Designing a nanobody against a putative pterin-4-alpha-carbinolamine dehydratase

The target is a putative pterin-4-alpha-carbinolamine dehydratase from Alphaproteobacteria, possibly just one domain of the protein. Its binding site lies mostly on beta strands, with a neighbouring loop at one side.

Target sequence: MPDIAAAMLQGWSAQTGPREALSKTFTFASFADAIQWMVQIAAEADRLDHHPEWFNVYDRVEVCLTTHDAGGVTTLDLALARFMDAAFSK

Starting nanobody: QVQLVESGGGLVQAGGSLRLSCGASGTDGIIFDMGWYRQASGKQRELVASITPLDITEYADSVKGRFTISRDNAKNTVYLQMNSLKPEDTAVYYCKAEIYEGKRFYDYWGQGTQVTVSS

Modelled complex:
Amino acid sequence: MPDIAAAMLQGWSAQTGPREALSKTFTFASFADAIQWMVQIAAEADRLDHHPEWFNVYDRVEVCLTTHDAGGVTTLDLALARFMDAAFSK
Amino acid sequence: QVQLVESGGGLVQAGGSLRLSCGASGTDGIIFDMGWYRQASGKQRELVASITPLDITEYADSVKGRFTISRDNAKNTVYLQMNSLKPEDTAVYYCKAEIYEGKRFYDYWGQGTQVTVSS
Repeated sequence: MPDIAAAMLQGWSAQTGPREALSKTFTFASFADAIQWMVQIAAEADRLDHHPEWFNVYDRVEVCLTTHDAGGVTTLDLALARFMDAAFSK
Repeated sequence: QVQLVESGGGLVQAGGSLRLSCGASGTDGIIFDMGWYRQASGKQRELVASITPLDITEYADSVKGRFTISRDNAKNTVYLQMNSLKPEDTAVYYCKAEIYEGKRFYDYWGQGTQVTVSS
């Protein structure tokens, strides 16, 4: 149900093709801010034992959330997405 | 000087297929998003398809299931496979690339390639 999940999360897009996923690109004021945010996310990802695919260039971080062994989006992806949004808002 | 060079446009009958290509040259920068836009006569330019560095794709509703975007990062090239073409797909198609260079992001556009679908 990635379309419903994306509607509940502002700025996230649902992928329904060969790989079900949630995606969002975060833009920061600086490279240092982007890295600091990624470090916060890394700690939560380890706590959940669930990790994002992501790509950083300077002040931008593209994120893709999916659960490999489920072949799509799960509640772990939603939990990490909500944490990412909350950490970005601060 | 960054250049986006488009190819693959032309005249095709309805139901046919075309494959567009767009190569980016003249840059040592990092290419972020790439995509295809189109502009029909008398209409505004619209997004057709886009693709991110992680191969996350987006499509206009009017082309979903018929068009496929892909990229080859080693060649700095984006492709648009257009199947089941309709007369409504007739437009000038423009390649777009967002490139990080010189400590900022820049948008670059190709010159456009005409796609004409006859009924």

Residues are numbered sequentially along each chain, not by an antibody scheme. All structures here are models, and the effects on binding are predicted from their interfaces rather than measured. Each trial mutates the binder and is compared with the parent sequence, meaning the best design so far.

Trial 1 is P53R in CDR2, where the proline rests against target F55. With P53R, the predicted association with the target seems to deteriorate. The model offers no reliable placement for the variant, but a long, charged side chain may be a poor substitute for a compact ring beside phenylalanine.

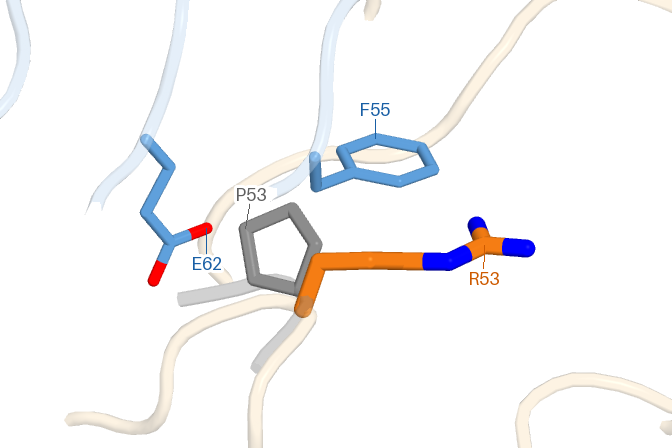
P53R near target F55 and E62, with the old side chain gray, the new one orange and target residues blue. Each close-up shows one of several predicted models, with close polar atoms joined by dashes; the description keeps to bonds found in a majority of the models.

Trial 2 is I56Q, also in CDR2. The isoleucine lies against target Q15, S23 and C64. With the parent sequence as the baseline, I56Q lowers predicted affinity. The new contacts are uncertain, though a polar amide would plausibly give up useful nonpolar packing.

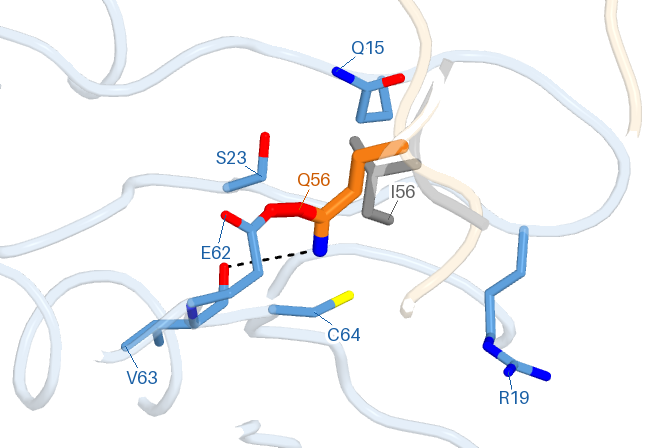
I56Q with target Q15, S23, C64 and their neighbours.

Trial 3 is F105V in CDR3, whose ring contacts target V57 and R60. The mutation is likely a setback. No dependable binding arrangement emerges. With the rest of this loop unchanged, a short, branched valine may fail to replace the ring's packing.

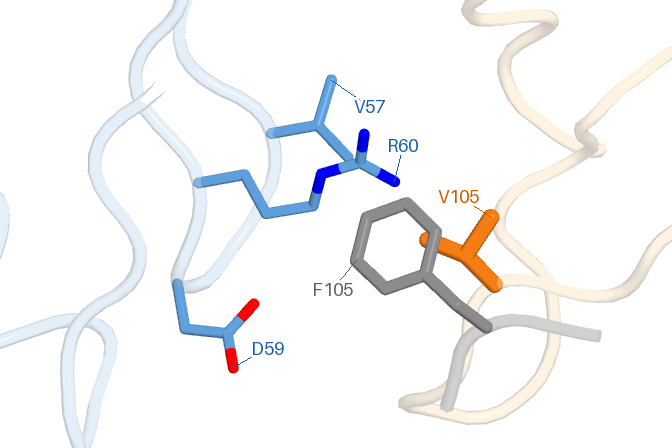
F105V beside target V57, D59 and R60.

Trial 4 is I30K in CDR1, where the isoleucine touches target V57. For this variant, binding probably persists unchanged. Lysine still meets V57, perhaps through its hydrocarbon stem, and binder F32 gains contact with target R60. The parent sequence stays.

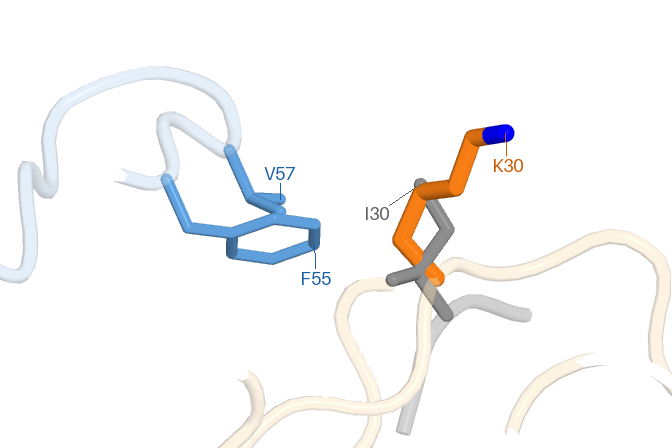
I30K near target F55 and V57.

Trial 5 is L54T in CDR2. The leucine nestles against target W54, F55 and E62, and its backbone hydrogen-bonds to E62. L54T is predicted to be an affinity-reducing change. The variant cannot be placed with confidence, but threonine is shorter and more polar, so it probably covers the aromatic patch less well.

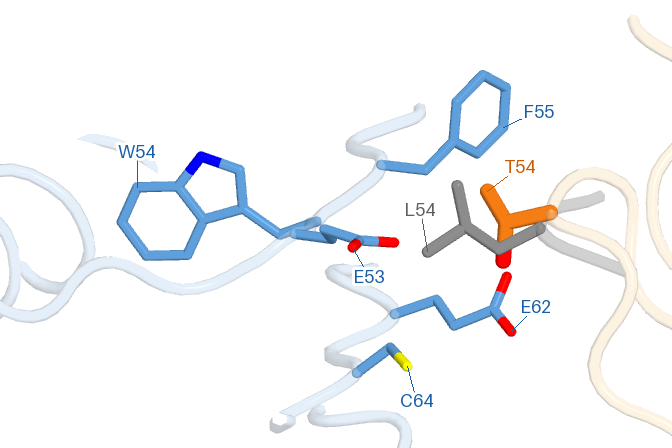
L54T laid onto the parent's pose, with target W54, F55 and E62.

Trial 6 combines F32R, P53I, K103R and F105Y. In CDR1, F32 contacts target T25, F55 and V57. P53 meets target F55, K103 in CDR3 grazes target Y58, and F105 meets target V57 and R60. With these mutations, the modelled association seems to weaken. No trustworthy complex results. Arginine on a largely nonpolar patch is one suspect, but the effects cannot be separated.

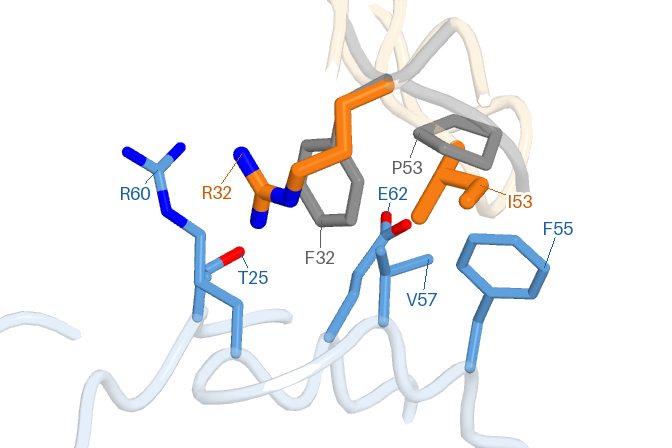
F32R and P53I laid onto the parent's pose, with target T25, F55, V57, R60 and E62.

Trial 7 is F32W, replacing the ring that lies on target T25, F55 and V57. Relative to the parent sequence, F32W greatly raises predicted affinity. Tryptophan keeps F55 and V57, leaves T25 and reaches target R60 and E62. Its larger ring system probably covers more of the sheet, including the hydrocarbon parts of those charged side chains. This variant becomes the parent sequence.

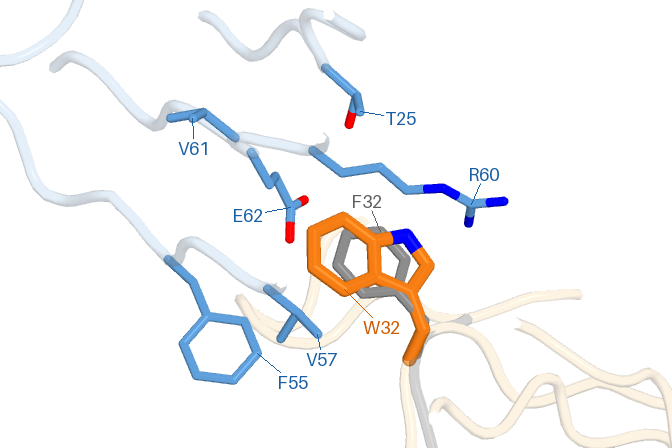
F32W among target T25, F55, V57, R60 and E62.

Trial 8 combines P53Q, L54R, I56L and Y100F. P53 contacts target F55, L54 sits on target W54, F55 and E62, and I56 now touches target Q15 and S23. In CDR3, Y100 lies against target V57 and Y58. The set is likely a major setback.

Binder Q53 only brushes F55 and E62. R54 forms a salt bridge with E62 but loses W54 and the backbone hydrogen bond. L56 adds target E62 and C64, F100 keeps the tyrosine's partners, and W32 picks up target T25. The added contacts may not repay the disruption around F55, although no single mutation can be blamed.

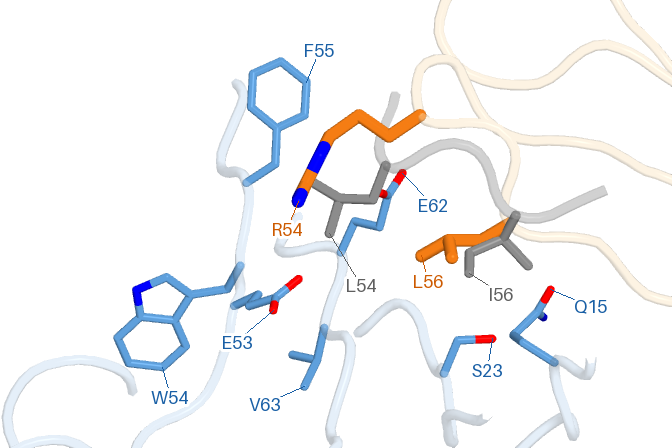
L54R and I56L with target Q15, S23, W54, F55 and E62.

Trial 9 is T52S in CDR2. The threonine both touches target E62 and hydrogen-bonds to it. For the T52S variant, binding probably stays as it is. Serine keeps the bond without the packing, suggesting that the hydroxyl matters more than the methyl group. The parent sequence keeps threonine.

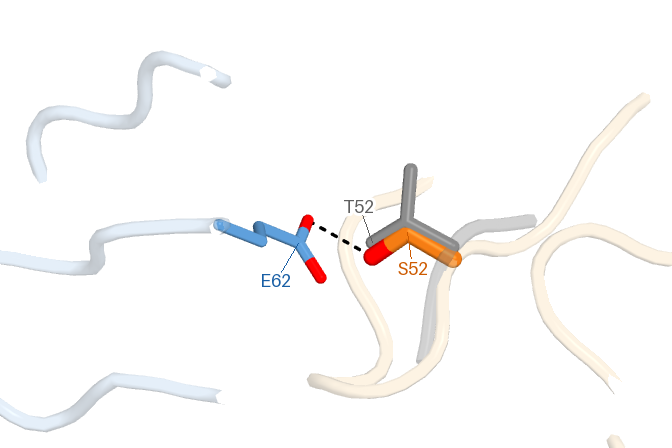
T52S beside target E62.

Trial 10 is I30M, returning to the isoleucine on target V57. I30M is computed to reduce affinity. Methionine retains V57 and adds target F55, so the contacts do not explain the loss. Neither does flexibility alone, since lysine was tolerated here.

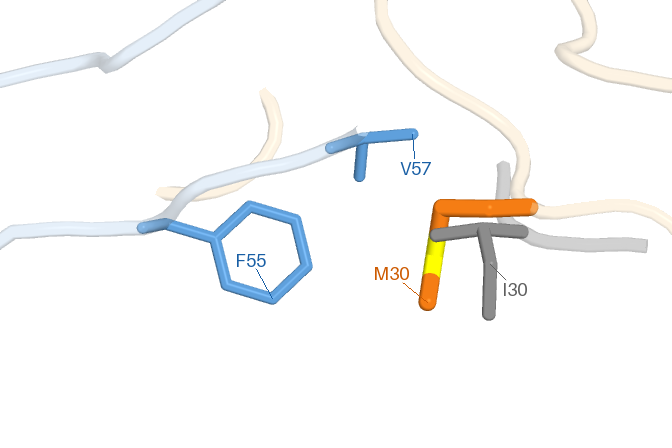
I30M with target F55 and V57.

Trial 11 is I56M, at the isoleucine touching target Q15 and S23. With I56M, the predicted association seems to improve. Methionine keeps both partners and also reaches target C64. It resembles glutamine in length but is nonpolar, so the contrast with trial 2 suggests that hydrophobic character matters along with reach. I56M joins F32W in the parent sequence.

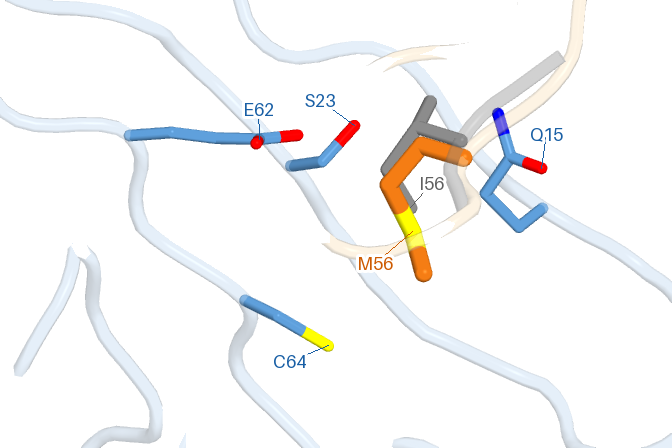
I56M among target Q15, S23, E62 and C64.

Trial 12 combines P53T, L54W, M56F and Y100E. P53 and L54 cover the patch around target F55, M56 meets target Q15, S23 and C64, and Y100 meets target V57 and Y58. Against the parent sequence, the combination sharply lowers predicted affinity. The model settles on no credible arrangement. Bulky rings might crowd CDR2, and glutamate might suit the V57 patch poorly, but neither idea is tested separately.

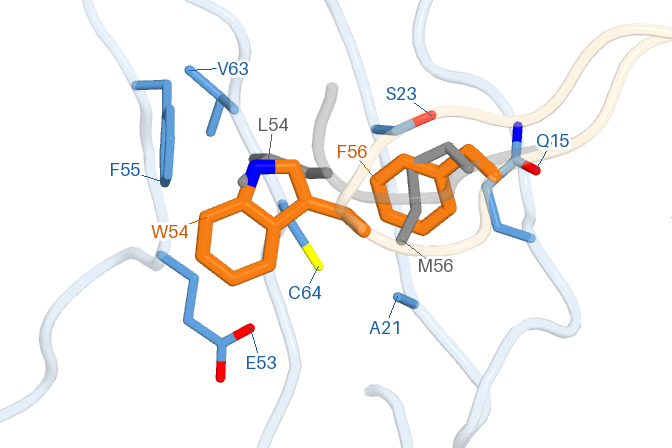
L54W and M56F near target Q15, S23, F55 and C64.

Trial 13 combines W32A, T52I, M56L and F105L. W32 spans target F55, V57, R60 and E62, and T52 hydrogen-bonds to E62. M56 lies by target Q15, S23 and C64, and F105 by target V57 and R60. This is likely a severe setback. The variant's position on the target is unresolved. Losing both the tryptophan ring and the threonine hydroxyl is a plausible cause, though all four mutations may contribute.

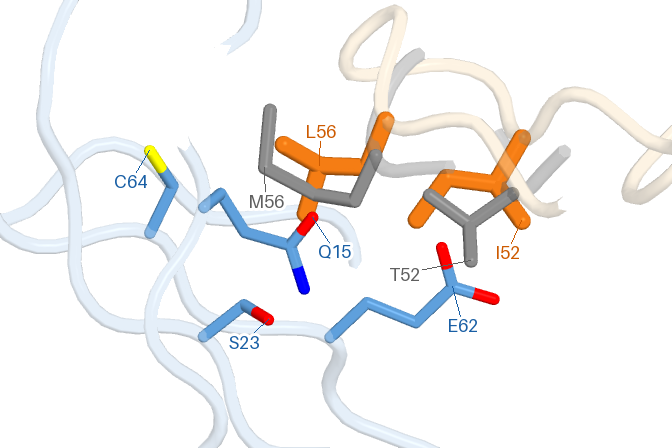
M56L and T52I near target Q15, S23, E62 and C64.

Trial 14 is Y100Q, removing the ring that contacts target V57 and Y58. For this variant, binding probably deteriorates a great deal. Glutamine keeps V57 but loses Y58, which suggests that contact with this loop tyrosine is valuable and that nothing here replaces it.

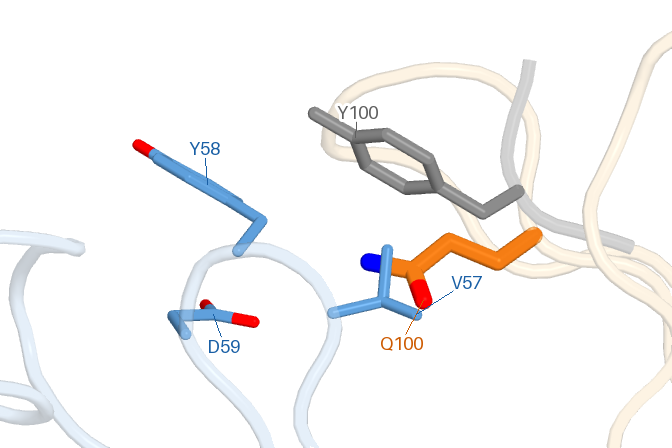
Y100Q beside target V57, Y58 and D59.

Trial 15 is F105Y, at the phenylalanine against target V57 and R60. F105Y is expected to be affinity-neutral. Tyrosine stays on R60 and trades packing against V57 for a hydrogen bond to its backbone. The gain and loss may cancel, and the parent sequence is retained.

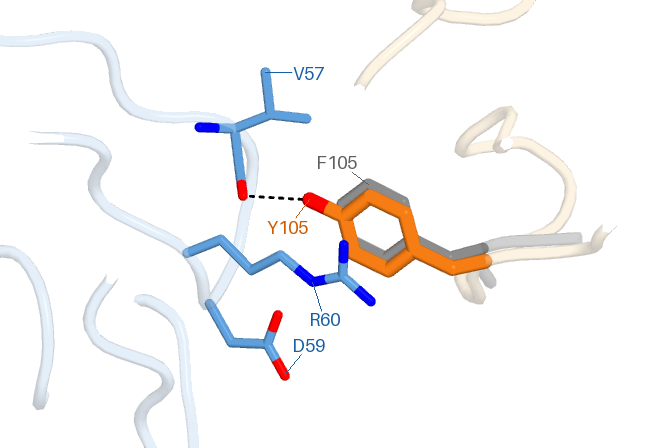
F105Y with target V57, D59 and R60.

Trial 16 combines G29S, W32Y, M56I and E58N. G29 in CDR1 and E58 in CDR2 make no lasting contact with the target. W32 covers target F55, V57, R60 and E62, and M56 meets target Q15, S23 and C64. With these mutations, the modelled association seems to deteriorate markedly.

Binder S29 and N58 remain unengaged, I56 keeps the methionine's partners, and Y32 loses E62. Binder I30 gains target F55, while L54 loses its backbone bond to E62. Weaker engagement of E62 may contribute, as may undoing the favorable I56M.

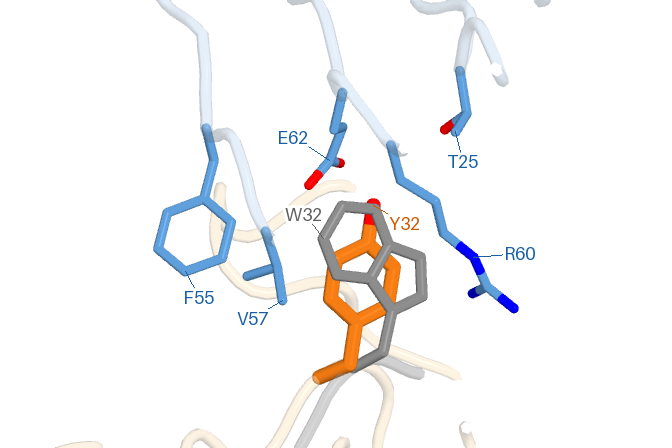
W32Y among target T25, F55, V57, R60 and E62.

Trial 17 is E58N alone, at a binder glutamate with no regular target partner. Compared with the parent sequence, it keeps predicted affinity at baseline and is not carried forward. Asparagine finds no partner either, so the loss in trial 16 probably comes from the other mutations.

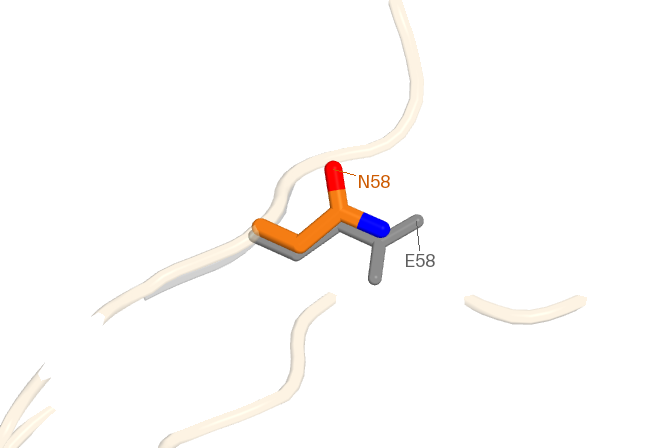
E58N, with no target residue close enough to be drawn.

Trial 18 repeats T52S, now alongside M56, with the threonine still touching and hydrogen-bonding to target E62. It is likely a wash. Serine again preserves just the bond, supporting the idea that the methyl group is dispensable. The parent sequence stays.

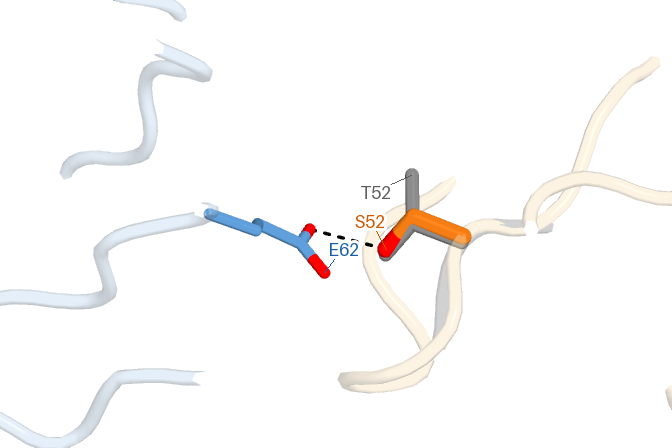
T52S next to target E62.

Trial 19 combines D55G, Y100Q, G102H and F105A. D55 in CDR2 and G102 in CDR3 have no persistent target contacts. Y100 lies on target V57 and Y58, and F105 on target V57 and R60. For this variant, binding probably improves, and it becomes the parent sequence.

Binder G55 and H102 make no lasting contacts, Q100 keeps only V57, and A105 just skims R60. Elsewhere, binder K103 now rests against target Y58, I30 gains target F55, and W32 loses target E62. Y100Q alone was strongly unfavorable, so context clearly matters. CDR3 may rearrange to let K103 take over at Y58, but no individual mutation can be credited.

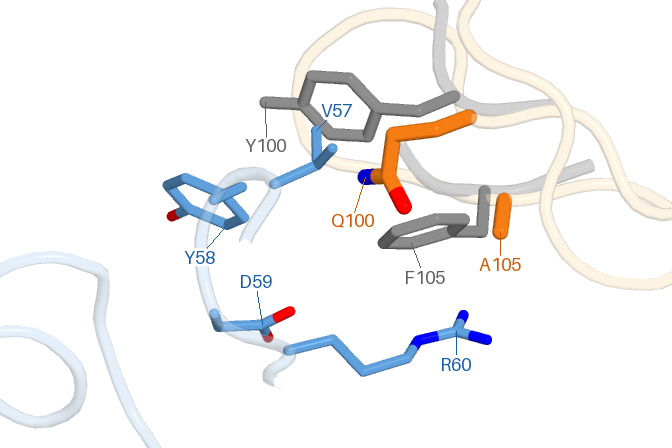
Y100Q and F105A near target V57, Y58, D59 and R60.

This last variant is the best overall, carrying F32W, D55G, I56M, Y100Q, G102H and F105A. Its interface is modelled with confidence, and it is predicted to bind far better than the starting nanobody.

Final sequence: QVQLVESGGGLVQAGGSLRLSCGASGTDGIIWDMGWYRQASGKQRELVASITPLGMTEYADSVKGRFTISRDNAKNTVYLQMNSLKPEDTAVYYCKAEIQEHKRAYDYWGQGTQVTVSS

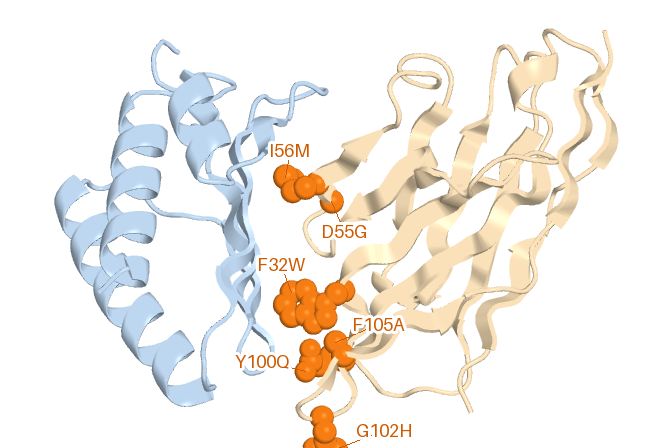
The final complex, with the target pale blue, the binder pale orange and side chains that differ from the start as orange spheres.

For this target, the predictions favor broad nonpolar coverage of F55 and V57. On the binder, that means tryptophan at 32, flanked by I30, P53 and L54, with the leucine also reaching target W54. They favor methionine at binder position 56, against target Q15, S23 and C64. Target E62 is served by a small hydroxyl side chain at 52 and by the backbone of L54. The final model also has a salt bridge from binder E98 to target R60 and a backbone hydrogen bond from binder T57 to target Q15, though neither position is varied.

The predictions disfavor arginine at binder position 53, threonine at 54, glutamine at 56 and methionine at 30. In CDR3, they favor keeping contact with target Y58, whether through Y100 or K103. Replacing the ring at 100 with glutamine, or the ring at 105 with valine, is unfavorable alone, yet the best design has neither ring, so changes in this loop are best judged together.